User: The target is p53 and DNA damage-regulated protein 1, from Entelegynae.

Target sequence: MAQDPKACLNYLSKLEEVAQDILIDKEQIINYSRRSNALREAKRALQEDLRKDAPNSKTWMCFGNMFIKCPKTKALAIVEKDQALIEEEINTLRNNLKPKVDNMRNLEGKPESKFNLKPLSKDEVNAMKKILYTV

Starting minibinder: SPRKLSYGIWQLPNGEKVKLSSIYMAEVLLNSPDADDADLEVFVADPDAPSMEEQLRQFEAWERSQQ

Predicted structure:
């Protein structure tokens, strides 16, 4: 019996969709993590400045395209709140990522996955799985 | 060079600059309960500017013109 081409195309299309969704979430986690680390370093610098400066000293803060001059105590509070929100978003992305990875594993266990289409080598498939399944 | 805080912009070790806070956090700042909020100084860079570096150049030019 020849393979059903429509079933194979539907399987590959769904597999590609789930894989792309996983990669997007992983990229977002990396970007948020970089921002969180930068905010942590900025927090340390603001805390040090507050120990050295007069209590009412001000700094410019950049918010998108808006620059706002505010007291350093207020700037520190905003940095702390932003960092907390980013960490919460990272946790949400990681929690949402787990069922997406499970769905990918379920797709690989379906009978359609056993019809080897031979355009990818075993090494290429294994490399792609390693990227997708590390969290 | 050491990392530094410059107008809410942080420089990573590879030289890349990232903004510390988004426009969303400006709303949080402006809505905070503080009796001195009426004295906040604000500059708004061109939202259509092609880069963060161009927005920073606009701010720096504006800031120099205030002296």
């Amino acid at each position: 019996m020849a393979q059903d081409p429509k079933a194979c195309l539907n399987y590959l299309s769904k597999l590609e969709e789930v894989a792309q969704d996983i990669l997007i979430d992983k990229e977002q986690i990396i970007n948020y993590s970089r921002r969180s680390n930068a905010l942590r370093e900025a927090k340390r610098a603001l805390q040090e400045d507050l120990r050295k400066d007069a209590p009412n000293s001000k700094t410019w803060m950049c918010f998108g395209n808006m620059f706002i001059k505010c007291p350093k105590t207020k700037a520190l509070a905003i940095v702390e709140k932003d960092q907390a929100l980013i960490e919460e978003e990272i946790n949400t992305l990681r929690n949402n990522l787990k069922p997406k990875v499970d769905n990918m594993r379920n797709l690989e266990g379906k009978p359609e996955s056993k019809f080897n289409l031979k355009p990818l080598s075993k090494d290429e498939v294994n490399a792609m799985k390693k990227i997708l399944y590390t969290v | 060079s050491p990392r530094k805080l410059s107008y809410g912009i942080w420089q990573l070790p590879n030289g890349e600059k990232v903004k510390l806070s988004s426009i969303y956090m400006a709303e949080v700042l402006l809505n905070s309960p503080d009796a001195d909020d009426a004295d906040l100084e604000v500059f708004v860079a061109d939202p259509d500017a092609p880069s963060m570096e161009e927005q920073l150049r606009q701010f720096e030019a504006w800031e120099r013109s205030q002296q």

Reply: All structures and binding effects discussed here are computed rather than measured.

User: If M25R and E41I go into the binder, is the predicted complex more or less stable?

Reply: Far less stable. Binder M25, in the first helix, rests against target F63, I78, K81 and D82. Arginine trades that packing for a salt bridge to D82, and the pose shifts. Binder I41 keeps the glutamate's contacts with target W60 and K69, so M25R is the likelier cause, though neither mutation is isolated.

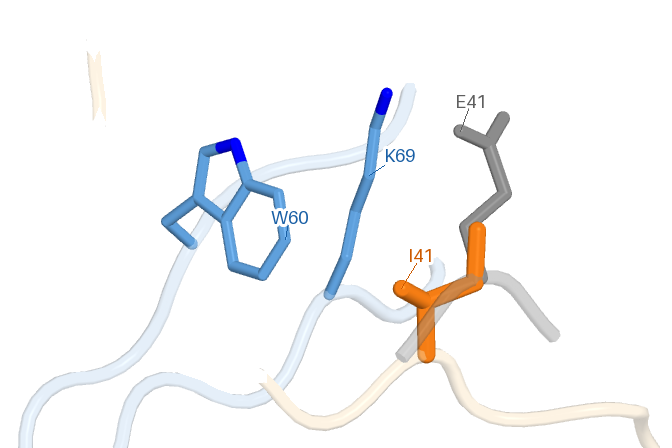
E41I beside target W60 and K69, with the old side chain gray, the new one orange and target residues blue. Each close-up shows one of several predicted models, with close polar atoms joined by dashes; some don't hold up in repeat predictions, and the text doesn't count them.

User: Is the design with Y7I and E41R a predicted improvement on the parent, the best design so far?

Reply: No, a large step backward. In the parent, binder Y7 touches target W60 and F67, while binder E41 touches W60 and K69. The new design cannot be placed reliably, so contacts cannot explain the loss.

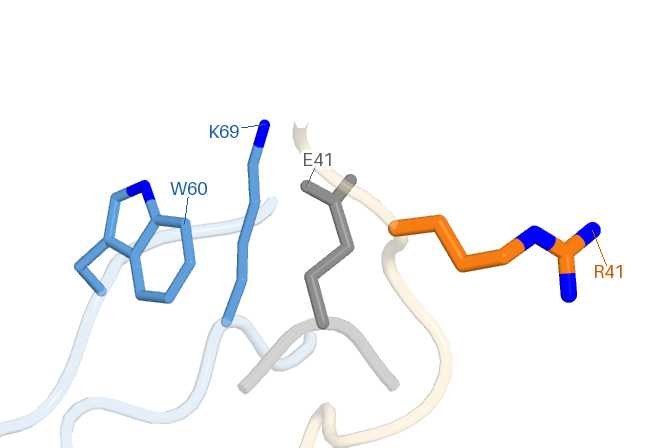
E41R laid onto the parent's pose, near target W60 and K69.

User: Is F43R an upgrade for predicted binding?

Reply: No, a major downgrade. Binder F43, on the fourth strand, pairs its backbone with target F67 and packs against it. With arginine the pose is uncertain; a charged side chain probably suits this aromatic surface poorly.

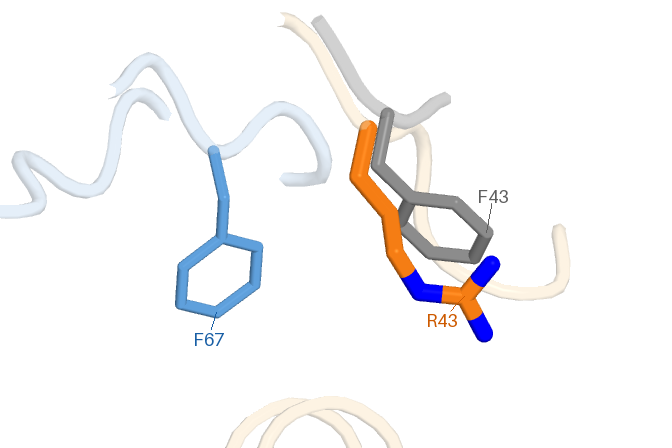
F43R beside target F67.

User: Do S21W and Y24N make the modelled complex more or less stable?

Reply: Less stable. Binder loop residue S21 touches target F63 and hydrogen-bonds to D82. Tryptophan loses that bond while reaching target M61 and V79. Binder Y24 only grazes target L85, and asparagine finds no lasting contact. Either mutation could be responsible.

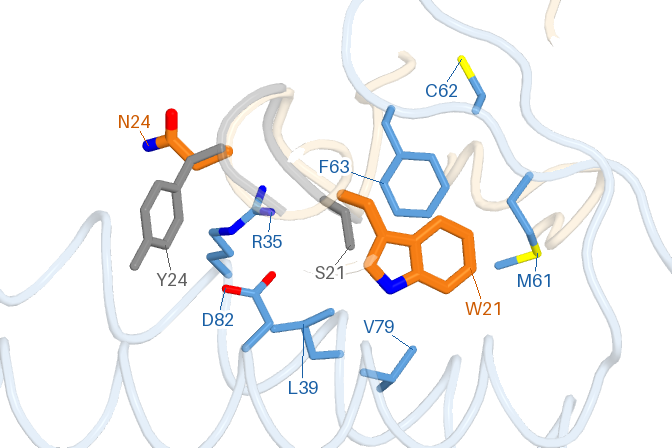
S21W and Y24N with target M61, F63, V79 and D82.

User: Are A26I and D34E expected to improve on the parent?

Reply: No, they are a big step backward. Binder A26 sits against target F63, and binder D34 forms a salt bridge with target K74. No dependable pose emerges after the mutations. Isoleucine may crowd the helix against F63, but that is conjecture.

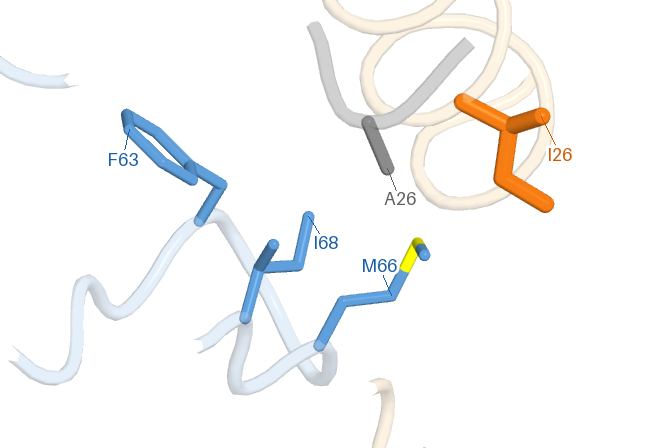
A26I among target F63, M66 and I68.

User: Does S21A count as a predicted upgrade?

Reply: Yes, an upgrade, and it becomes the parent. Alanine gives up serine's hydrogen bond to target D82, stays against F63 and gains a backbone hydrogen bond with C62. Nearby, binder V18 now meets target C62, and binder S22 bonds to target R35. The smaller side chain may let the loop settle against the target's strand.

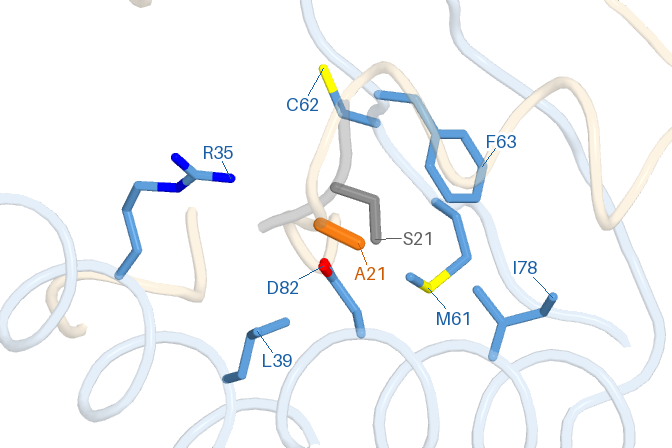
S21A near target R35, C62, F63 and D82.

User: With M25L added, is the complex expected to be more or less stable?

Reply: Much less stable. Methionine spans target F63, I78, K81 and D82, whereas the leucine design has no trustworthy pose. Both are hydrophobic, which suggests that methionine's flexible, unbranched shape matters here.

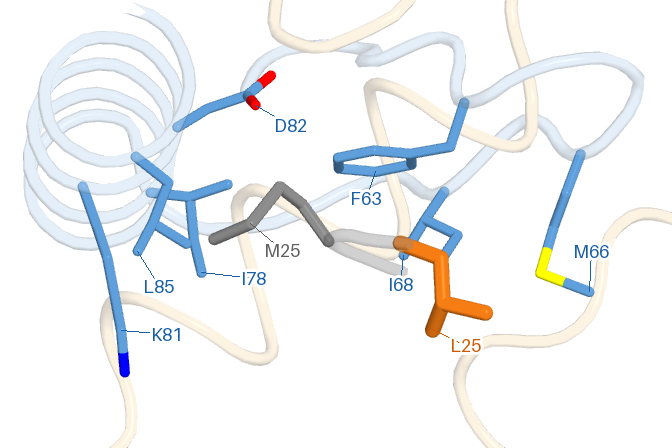
M25L laid onto the parent's pose, among target F63, I78, K81 and D82.

User: Is L40Y with M52H predicted to be an improvement?

Reply: No, roughly equal, so the parent stays. Binder loop residue L40 touches target C70; tyrosine also reaches P71 and hydrogen-bonds to K74. In the binder's second helix, M52H exchanges packing against target C62 for a hydrogen bond to the G64 backbone. These new contacts bring no clear net benefit.

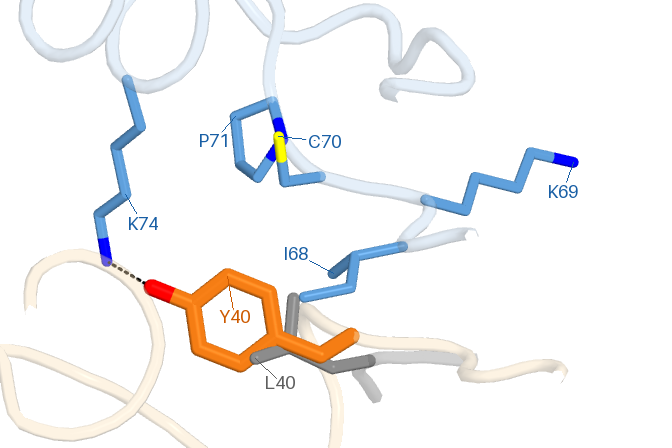
L40Y beside target C70, P71 and K74.

User: Are E41K and F59D an upgrade in modelled binding?

Reply: No, a steep downgrade. Binder K41 still touches target W60 but loses the glutamate's packing and backbone pairing with K69. Binder F59, in the second helix, covers target W60 and F67, while aspartate hardly reaches W60. Charge repulsion near K69 and lost hydrophobic cover could both contribute.

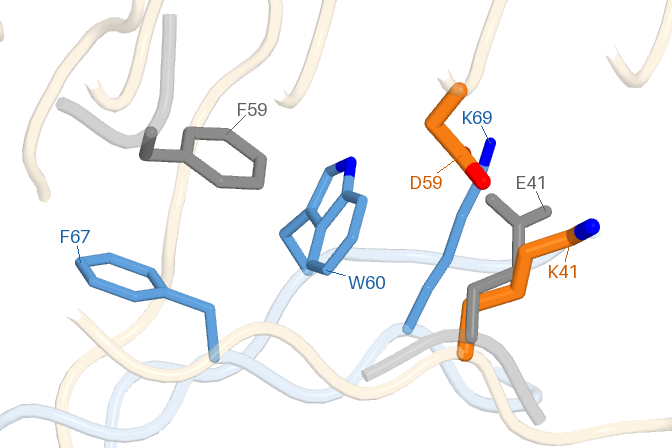
E41K and F59D with target W60, F67 and K69.

User: What do S6Y and V18W do to the complex's predicted stability?

Reply: They lower it greatly. Binder V18, on the third strand, nestles against target W60, C62 and F67. Tryptophan holds no consistent contact, perhaps because it is too large for that spot. The pose shifts, and binder position 6 moves from target E41 to W60.

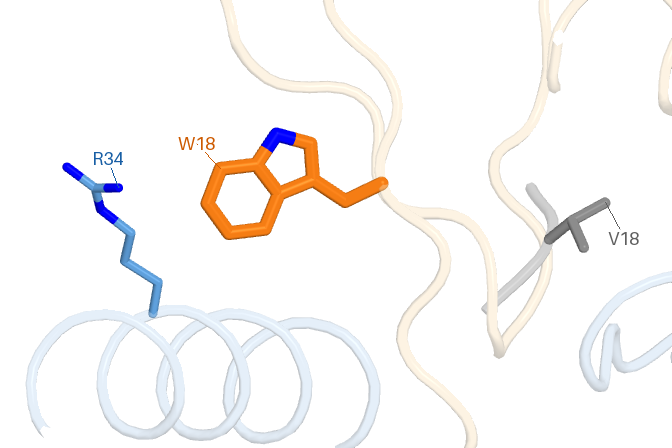
V18W near target R34, with the old binder laid onto the new pose.

User: Do the predictions make V18Y with F59L an improvement?

Reply: No, a step backward. Binder Y18 leaves valine's site for target L46 and T59, hydrogen-bonding to D49. Binder L59 retains phenylalanine's contacts with target W60 and F67, so the move at position 18 seems the likelier cost.

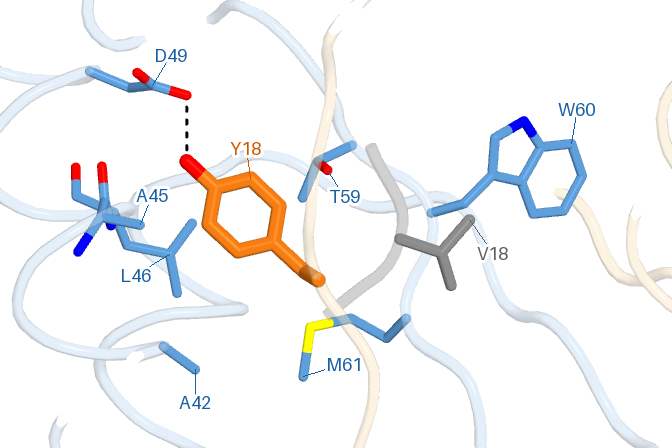
V18Y near target L46, D49, T59 and W60.

User: Is K19V with A21F an expected upgrade?

Reply: No, a downgrade. On the binder's third strand, valine loses lysine's salt bridge to target D49, its hydrogen bonds with T59 and W60, and its packing against L46 and M61. Binder F21 keeps alanine's contacts and adds others, including target M61, I78 and V79. The losses may outweigh these gains, or the ring may itself be too bulky.

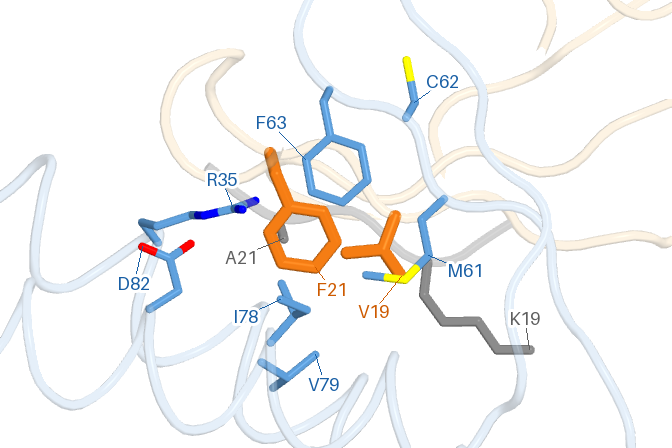
A21F and K19V with target M61, C62, F63, I78 and V79.

User: If Y7E and I23L go in, is the computed complex more or less stable?

Reply: More stable, and both carry forward. Binder loop position 7 touches target A38 before and after, and helix position 23 stays against target F63 and G64. Binder Y24 gains a hydrogen bond to target D82, possibly through a small helix adjustment, but neither mutation can be credited alone.

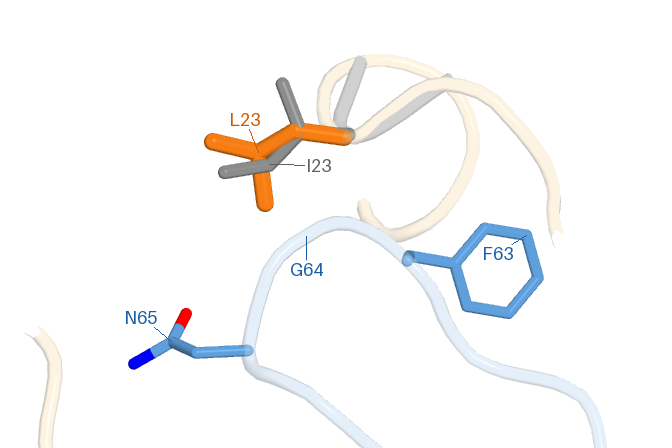
I23L beside target F63, G64 and N65.

User: Are E41D and F43Y predicted to improve on this parent?

Reply: No, they come out about level and are not kept. Binder D41 loses packing against target K69 but preserves the backbone pairing and the W60 contact. Binder Y43 engages target F67 as phenylalanine does. The intact strand pairing may explain the tolerance.

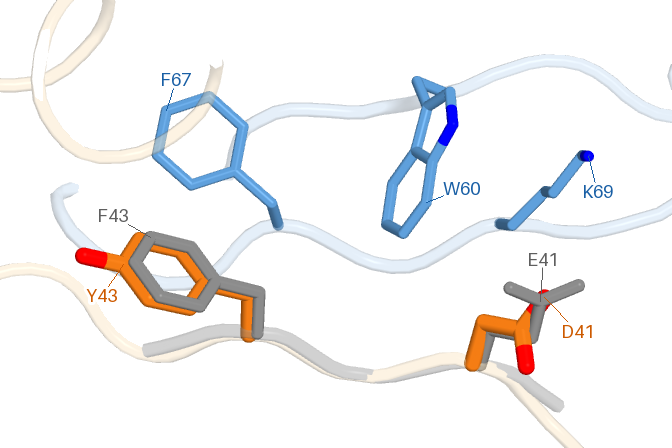
E41D and F43Y with target W60, F67 and K69.

User: For predicted binding, is K19F with F59L an upgrade?

Reply: Yes, and this design becomes the parent. Binder F19 gives up lysine's salt bridge to target D49, but lies against A42, A45, L46 and T59 and keeps the backbone bonds with W60 and C62. Binder K17 takes over the salt bridge, and binder L59 still covers target W60 and F67. The ring plausibly suits the nonpolar face of the target's helix, although its effect is not isolated.

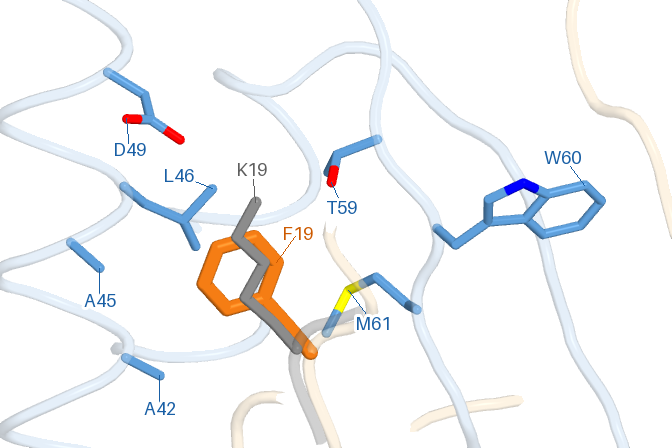
K19F among target A42, A45, L46, D49 and T59.

User: Does E63V leave the modelled complex more or less stable?

Reply: About equally stable, so the parent stays. Binder E63, in the second helix, touches and hydrogen-bonds to target W60 and forms a salt bridge with K69. Valine keeps only the W60 packing, suggesting those polar contacts add little overall.

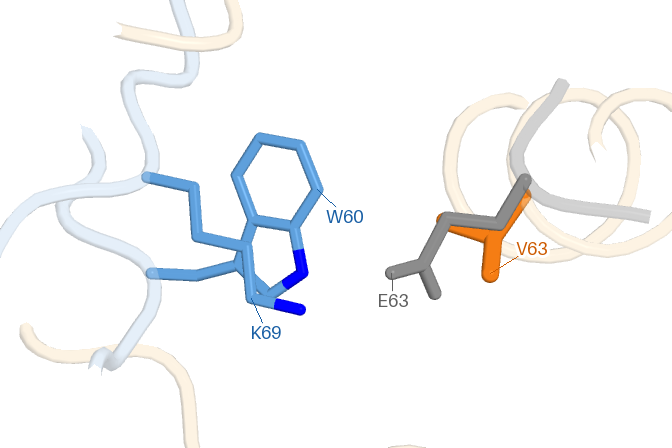
E63V beside target W60 and K69.

User: Which design is best overall, and what does this target want from a binder?

Reply: The best carries Y7E, K19F, S21A, I23L and F59L, and is predicted to bind far better than the start.

Its sequence: SPRKLSEGIWQLPNGEKVFLASLYMAEVLLNSPDADDADLEVFVADPDAPSMEEQLRQLEAWERSQQ

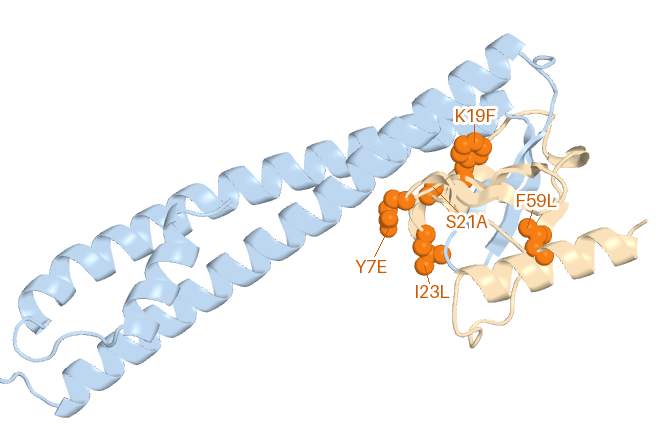
The whole final complex, with the target pale blue, the binder pale orange and side chains that differ from the start as orange spheres.

The predictions favor a binder that pairs its backbone with the target's strands: binder K17, F19 and A21 with target W60 and C62, and binder E41 and F43 with target K69 and F67. Hydrophobic side chains surround this pairing. Binder F19 meets target A42, A45 and L46; binder L23, M25, A26 and L29 gather around target F63; and binder V18 and L59 cover target W60 and F67.

On the binder, the favored choices are valine at 18, phenylalanine at 19, alanine at 21 and 26, methionine at 25, an acidic residue at 41, an aromatic ring at 43 and a hydrophobic residue at 59. The predictions argue most directly against leucine at 25 and arginine at 43. More tentatively, since the evidence comes from paired mutations, they disfavor extra bulk at 18, 21 and 26, positive charge at 25 and 41, and aspartate at 59.